Researcher: The starting design is an antibody Fv against a HigA family addiction module antidote protein from Maricaulaceae, with each chain numbered sequentially.

Target: MTHIPATDGMIGLLVHPGEYLKEEYLRPLGLKNRHVADALKISASNLSRFLAGKQAVSIELAVRLGKAFGTSAQFWLNLQQAYDIASLRQSRWAEIEAEVDSVTS

Starting design: VH: EVQLQESGPSLVKPSQTLSLTCSVTGDMRQWLPVSWIRKFPGNKLEYMGYIWEAGWQDYHPSLKSRISITRDTSKNQHYLQLSSVTTEDTATYYCANMTIHIWGEGTLVTVSA VL: DIVLTQSPATLSVTPGDSVSLSCRASQSHEQDNKWYQQKSHESPRLLIKGMNRGQSGIPSRFSGSGSGTDFTLSINSVETEDFGMYFCQQLSNWGKTFGGGTKLEIK

Modelled complex:
Amino acid sequence: MTHIPATDGMIGLLVHPGEYLKEEYLRPLGLKNRHVADALKISASNLSRFLAGKQAVSIELAVRLGKAFGTSAQFWLNLQQAYDIASLRQSRWAEIEAEVDSVTS
Amino acid sequence: EVQLQESGPSLVKPSQTLSLTCSVTGDMRQWLPVSWIRKFPGNKLEYMGYIWEAGWQDYHPSLKSRISITRDTSKNQHYLQLSSVTTEDTATYYCANMTIHIWGEGTLVTVSA
Amino acid sequence: DIVLTQSPATLSVTPGDSVSLSCRASQSHEQDNKWYQQKSHESPRLLIKGMNRGQSGIPSRFSGSGSGTDFTLSINSVETEDFGMYFCQQLSNWGKTFGGGTKLEIK
């Protein structure tokens, strides 16, 4: 499937919120993983899995990230949703649409 | 999907302040951080700066004395001001979130008398 | 500050040729080198992040390699749609830095 909209402004190009945190916050601000885990009050293992894209943003994690980095919690949840939508578009989106009938037809 | 759109005057006189707005629209209706980048007539790109939602900012060292990047998180808008412009500031100006790979279409700003 | 030097400034090739574009950083940062393509009147498009093949929707003929201060974008069998500007990018201590660009043009 290659139907990505023509605009280069397309969000959700399979960028996991963990990668976003790493690239937009950790690397530019020079933050070490252990210091971030301590600030978020989560285990280093959980942070590592999140940064590796192995865990989704839960509502609780979104609140922790929002407090720690001065964002809204909703910002992180929206990133997760965009990632999930982009991921589905690359896998089953078209298949799902093809199997579902309109209730108005 | 999310779209970025630059807006502002296309012509600015030398010594004035260039002011641009970047508006974020589409599925993510919350504030999205962006960087400002410009492309000079010789096809060179220059990263200008960035502001985090918390108010932390990062500016290209050569622009620090003339640049101000601000935001309005409730309007999903970012503002670029570049003071004391010269003809060397003529460029196409972009806002972009380079981590999720979205760019505005760019707006050409010409600085001339 | 990091300065990214791209060479050559212009590369003239025939479709079907395989080419390599060079990006050299003035100092090493432990980070992914990025490659952008920009065609006339378009915004830059990310091709390569790190040593991976191209991003989703980017042809597999594009690949990135390199480490330390020397990075390469390879294009196997250039197609007519590939002509345009190519920029490398890395983080700097205060933001992001682009190379001066390489123009890929038809011979």

How does it sit?

Modeller: All structures and binding outcomes here are computed, with nothing measured. Heavy-chain Trp52 and Trp56 rest on a hydrophobic patch around target Tyr25 and Leu29. Heavy-chain Tyr50, Trp52 and Thr99 hydrogen-bond to target Glu24, while CDR-H1 lies along target Phe75, Asn78 and Leu79. Light-chain Lys49 forms a salt bridge with target Glu19.

Researcher: With that as the template, what about heavy-chain Ala54 to Thr, Ile100 to Asn and Ile102 to Phe?

Modeller: The mutant is a far poorer predicted binder, with no reliable pose. Polar Asn may suit target Val15 and Tyr20 less than Ile100 does, but the three mutations cannot be separated.

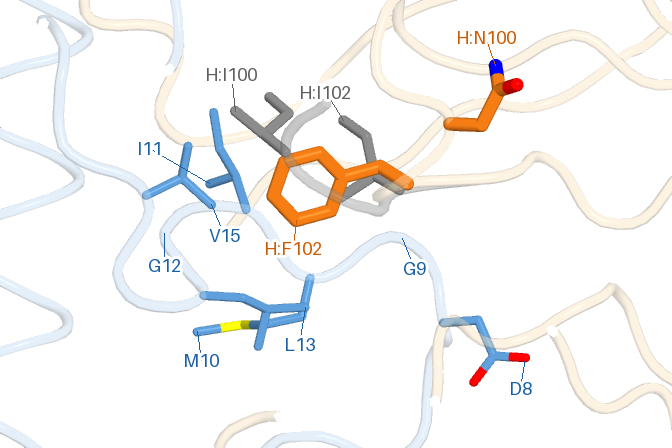
Heavy-chain Ile100 to Asn and Ile102 to Phe, overlaid on the template pose near target Ile11 and Val15, with old side chains gray, new ones orange and target residues blue. Here and below, any dashes link polar atoms that lie close in one sampled model; the discussion ignores those that don't recur across predictions.

Researcher: And heavy-chain Gln30 to Asn, Pro33 to Tyr and Ile100 to Leu?

Modeller: This is a much poorer predicted binder, and its placement is uncertain. In the template, Gln30 and Pro33 both lie against target Phe75, where bulky Tyr might not fit.

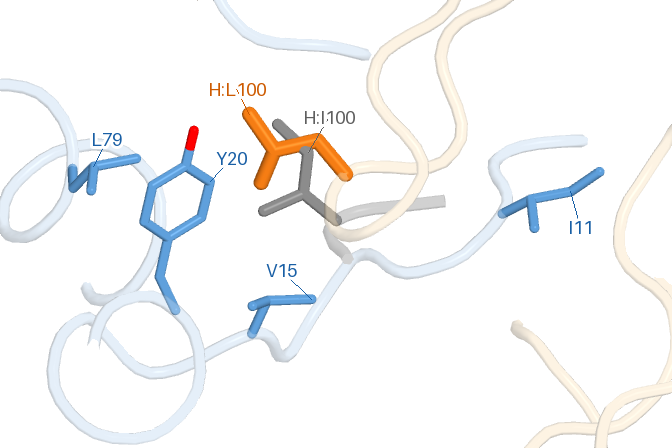
Heavy-chain Ile100 to Leu beside target Val15, Tyr20 and Leu79.

Researcher: Heavy-chain His101 to Phe, with light-chain Asp32 to Arg and Ser56 to Leu?

Modeller: They make a far poorer predicted binder. Phe101 gains packing on target Gly12 and Val15, and replacing Asp32 removes a like charge near target Glu23. However, neither Arg32 nor Leu56 finds a steady partner, and the pose moves, taking heavy-chain Trp52 off target Leu29.

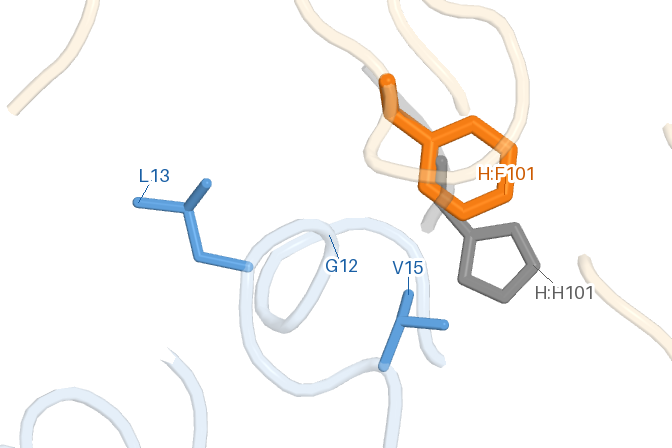
Heavy-chain His101 to Phe near target Gly12, Leu13 and Val15.

Researcher: What comes of heavy-chain Trp31 to Tyr and Trp56 to Ile, plus light-chain Ser56 to Asn?

Modeller: A poorer predicted binder. Tyr31 gains hydrogen bonds to target Tyr20 and Ser72, and Asn56 meets target Gln90. But the smaller Ile56 lacks tryptophan's contacts with target Tyr25 and Phe69, and heavy-chain Tyr50 and Trp52 lose their bonds to target Glu24, which may outweigh the gains.

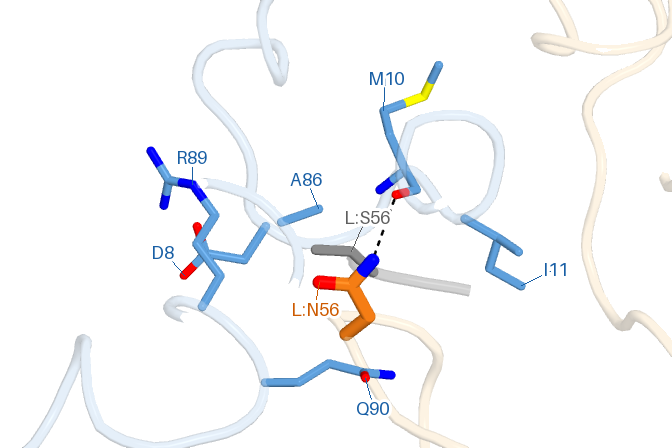
Light-chain Ser56 to Asn near target Arg89 and Gln90, with the old binder overlaid on the new pose.

Researcher: How about heavy-chain Tyr50 to Ser and Asn97 to Ser?

Modeller: The pair gives a much poorer predicted binder without a trustworthy pose. The original residues hydrogen-bond to target Glu24 and Tyr20 respectively, and serine may be too short to do so.

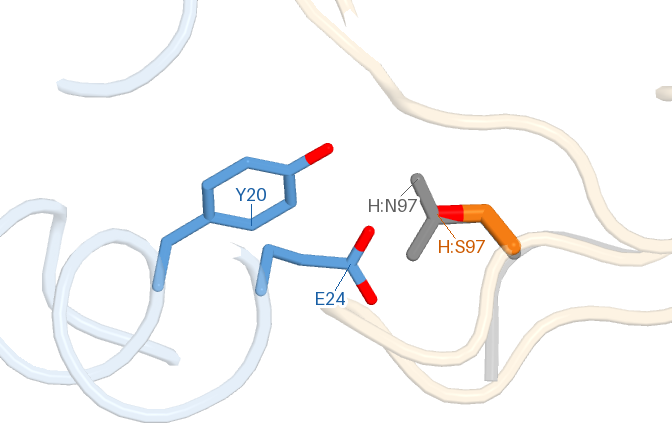
Heavy-chain Asn97 to Ser, overlaid on the template pose near target Tyr20 and Glu24.

Researcher: Heavy-chain Pro33 to Asp and Ile102 to Ser?

Modeller: This mutant is a far poorer predicted binder and cannot be placed reliably. Ile102 has no steady target contact, but Pro33 sits against target Phe75, and its compact nonpolar ring may be hard to replace.

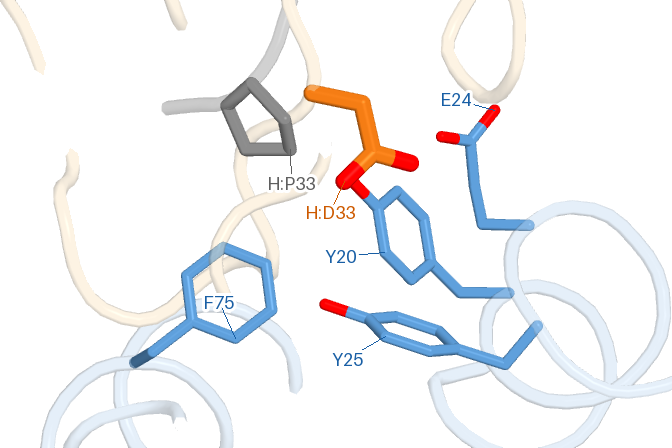
Heavy-chain Pro33 to Asp, overlaid on the template pose near target Glu24 and Phe75.

Researcher: What about heavy-chain Met28 to Ser, Arg29 to Ile and Gln30 to Gly?

Modeller: That is a better predicted binder, and it becomes the template. Where Arg29 has no steady contact, Ile29 lies against target Leu79 and hydrogen-bonds through its backbone to target Asn78. Ser28 and Gly30 only graze that asparagine, giving up their predecessors' packing and a bond to target Ser72. Smaller neighbours may let the isoleucine settle as the pose shifts, though no mutation is tested alone.

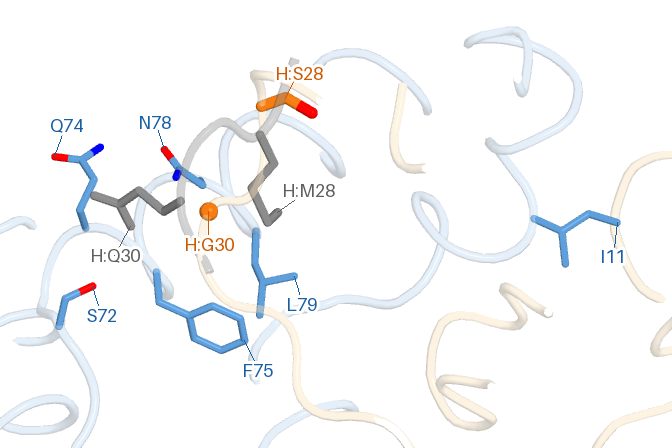
Heavy-chain Gln30 to Gly and Met28 to Ser beside target Ser72, Phe75, Asn78 and Leu79.

Researcher: On that template, heavy-chain Leu32 to Val and Ala54 to Ser?

Modeller: The result is a much poorer predicted binder with no dependable pose. Leu32 makes no steady target contact, while Ala54 sits against target Gly70, perhaps leaving little room for a hydroxyl.

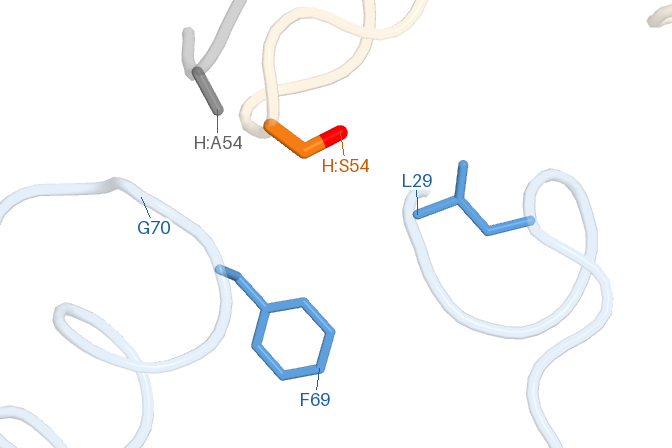
Heavy-chain Ala54 to Ser, overlaid on the template pose near target Phe69 and Gly70.

Researcher: Light-chain Lys49 to Leu and Leu91 to Phe?

Modeller: Together they yield a poorer predicted binder. Phe91 improves on leucine's glancing contact by packing against target Arg27 and Pro28, but neutral Leu49 cannot keep the template's salt bridges to target Glu19 and Glu23. Both CDR-H2 tryptophans also lose some packing.

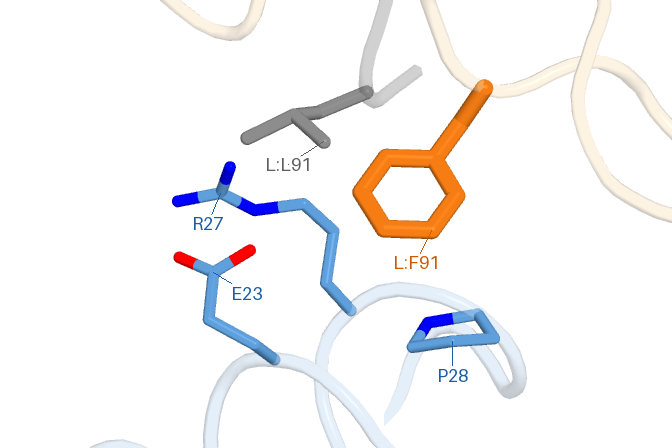
Light-chain Leu91 to Phe near target Arg27 and Pro28, with the old binder overlaid on the new pose.

Researcher: Heavy-chain Thr99 to Ile with light-chain Lys34 to Phe?

Modeller: It is a far poorer predicted binder. Ile99 keeps threonine's packing but has no hydroxyl to bond with target Glu24, and heavy-chain Trp52 loses its bond there too. Phe34 grazes target Glu23 as lysine does, but without a complementary charge.

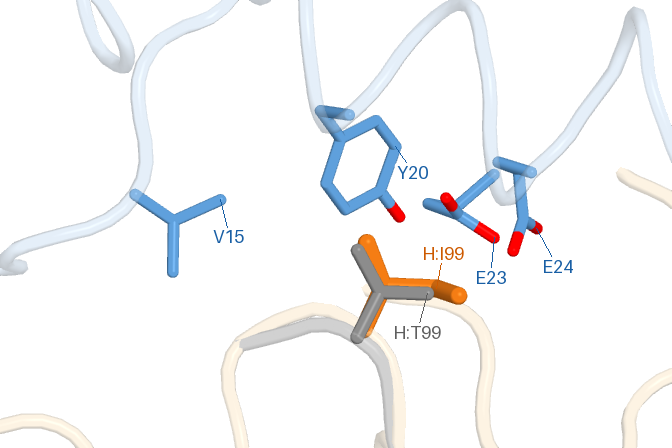
Heavy-chain Thr99 to Ile beside target Tyr20, Glu23 and Glu24.

Researcher: And heavy-chain Gly30 to Ile with light-chain Ser56 to Asp?

Modeller: These produce a much poorer predicted binder. Asp56 loses serine's hydrogen bond to target Gln90. Ile30 gains no contact, and neighbouring Ile29 loses its backbone bond to target Asn78, so the loop may depend on glycine's flexibility.

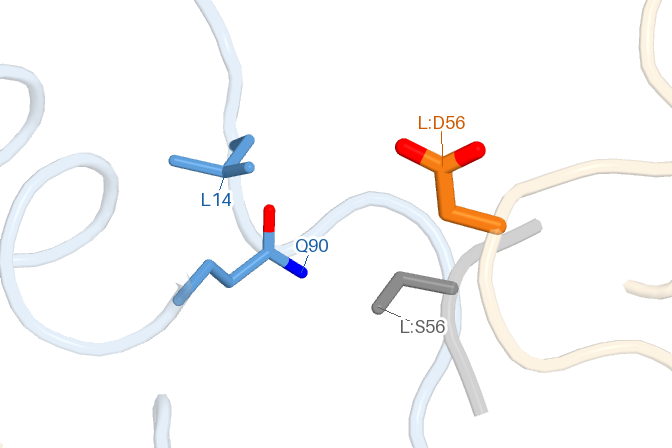
Light-chain Ser56 to Asp near target Leu14 and Gln90.

Researcher: What about heavy-chain Ser28 to Leu and Thr99 to Arg?

Modeller: The mutant is a far poorer predicted binder. Leu28 only brushes the target, while Arg99 forms salt bridges with target Glu19, Glu23 and Glu24. Meanwhile heavy-chain Tyr50 loses target Glu24 and light-chain Lys49 loses target Glu23, suggesting that arginine competes with existing partners.

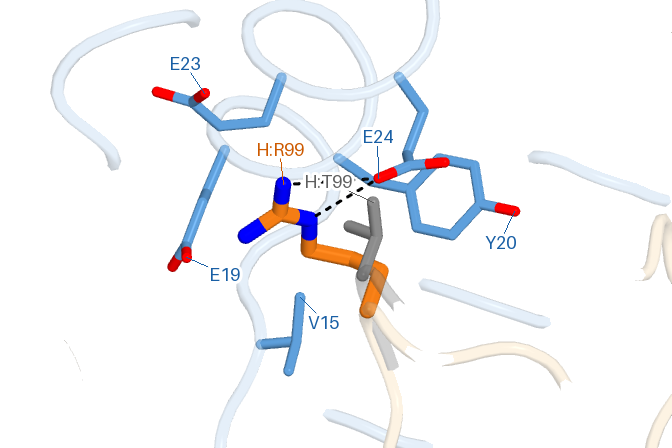
Heavy-chain Thr99 to Arg among target Glu19, Glu23 and Glu24.

Researcher: Heavy-chain Glu53 to Thr and light-chain Leu91 to Glu?

Modeller: That makes a much poorer predicted binder. Thr53 stays against target Thr71 and adds a hydrogen bond to target Tyr25, but Glu91 brings a negative charge near target Glu23. Repulsion may drive the accompanying shift, which pulls heavy-chain Trp56 off target Tyr25 and Phe69.

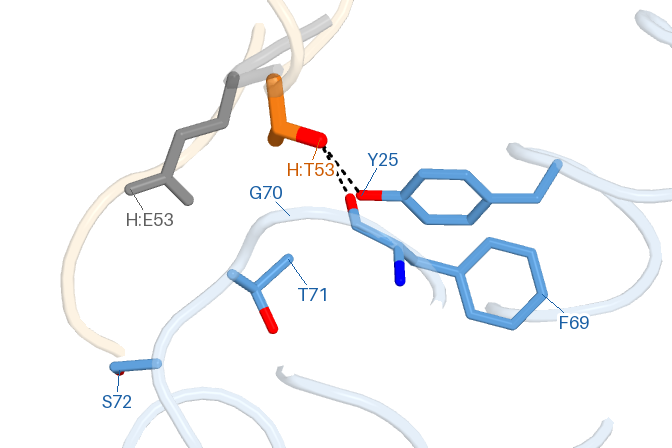
Heavy-chain Glu53 to Thr near target Tyr25 and Thr71.

Researcher: Heavy-chain Ser28 to Arg and Asn97 to Phe, plus light-chain Leu91 to Phe?

Modeller: This combination is a far poorer predicted binder. Phe91 again packs on target Arg27 and Pro28, and Arg28 just reaches target Ile11. Phe97 cannot supply asparagine's hydrogen bond to target Tyr20, and heavy-chain Ile100 also leaves that ring, plausibly weakening an anchor.

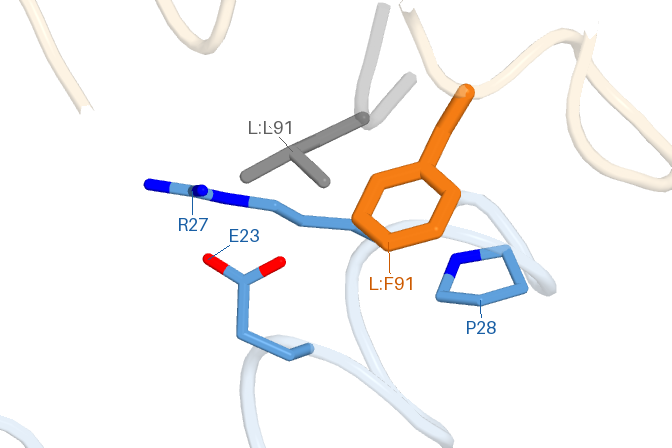
Light-chain Leu91 to Phe beside target Glu23, Arg27 and Pro28, with the old binder overlaid on the new pose.

Researcher: How about heavy-chain Pro33 to Glu and light-chain Leu91 to Met?

Modeller: They give a much poorer predicted binder whose pose is unresolved. Both original residues touch the target only lightly in this template, so contacts explain little. Proline may shape its loop, and an acid near target Glu24 could be repelled.

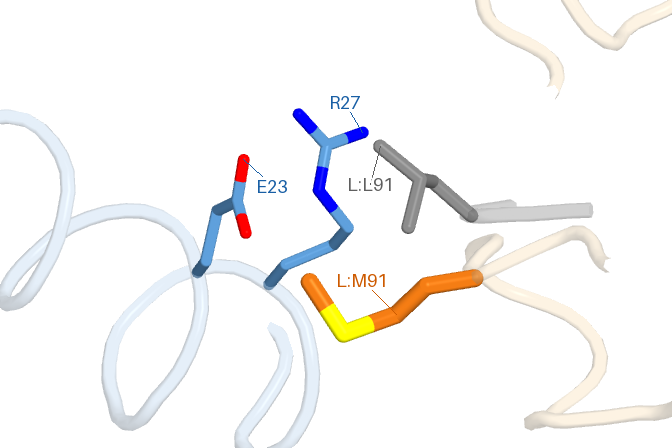
Light-chain Leu91 to Met, overlaid on the template pose near target Glu23 and Arg27.

Researcher: Heavy-chain Glu53 to Asp and Ile100 to Met?

Modeller: This one is a better predicted binder and takes over as the template. Asp53 keeps the contact with target Thr71. Met100 retains target Tyr20 and trades target Val15 for Gly12, Leu13 and Leu79, adding a backbone-to-backbone hydrogen bond with that glycine. Heavy-chain Ile29 gains target Ala82, while heavy-chain Trp56 loses target Phe69. Methionine's flexible reach is a plausible cause, though Asp53 may contribute.

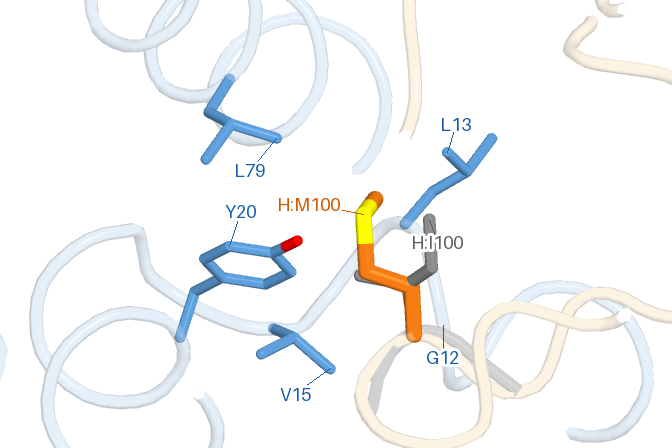
Heavy-chain Ile100 to Met among target Gly12, Leu13, Tyr20 and Leu79.

Researcher: And heavy-chain Gly30 to Pro with Asn97 to Asp?

Modeller: The outcome is a far poorer predicted binder, lacking a reliable pose. Proline restricts the backbone where glycine frees it, and Asp puts a charge where a neutral amide bonds to target Tyr20. Either could be responsible.

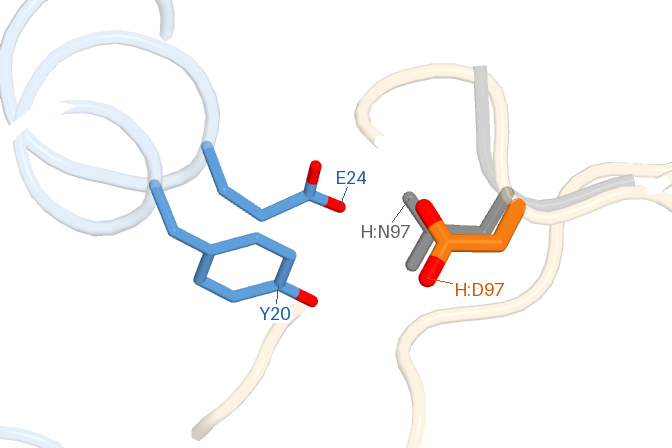
Heavy-chain Asn97 to Asp, overlaid on the template pose near target Tyr20 and Glu24.

Researcher: Which design is best overall?

Modeller: The one carrying heavy-chain Met28 to Ser, Arg29 to Ile, Gln30 to Gly, Glu53 to Asp and Ile100 to Met. It is a far better predicted binder than the start, with a confidently modelled interface.

Final design: VH: EVQLQESGPSLVKPSQTLSLTCSVTGDSIGWLPVSWIRKFPGNKLEYMGYIWDAGWQDYHPSLKSRISITRDTSKNQHYLQLSSVTTEDTATYYCANMTMHIWGEGTLVTVSA VL: DIVLTQSPATLSVTPGDSVSLSCRASQSHEQDNKWYQQKSHESPRLLIKGMNRGQSGIPSRFSGSGSGTDFTLSINSVETEDFGMYFCQQLSNWGKTFGGGTKLEIK

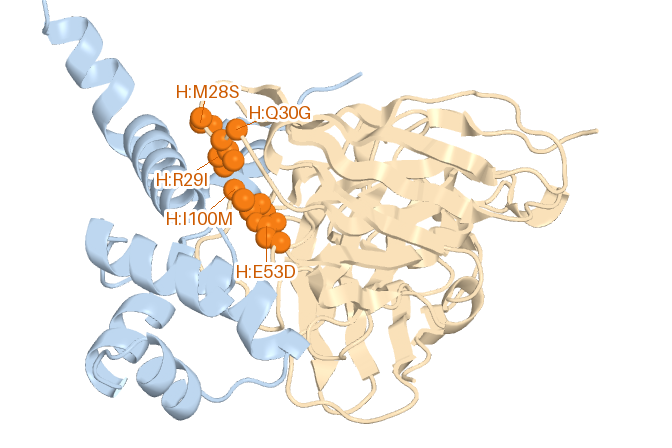
The whole final complex, with the target pale blue, the binder pale orange and side chains that differ from the start as orange spheres.

Researcher: So what does this target want from a binder?

Modeller: The predictions favor large aromatics at heavy-chain 52 and 56, covering target Tyr25, Pro28 and Leu29. They favor neutral hydrogen-bonding side chains in heavy-chain Tyr50 and Thr99 for target Glu24, and heavy-chain Asn97 for target Tyr20. A flexible hydrophobic residue at heavy-chain 100 suits target Leu13, Tyr20 and Leu79, and a positive charge at light-chain 49 suits target Glu19 and Glu23. In CDR-H1, they favor Ile29 between small residues, with Pro33 retained.

With the caution that every mutation comes in a group, they argue against adding acids near the target's glutamates, enlarging heavy-chain Ala54, and gaining new contacts at the expense of the hydrogen bonds around target Tyr20 and Glu24.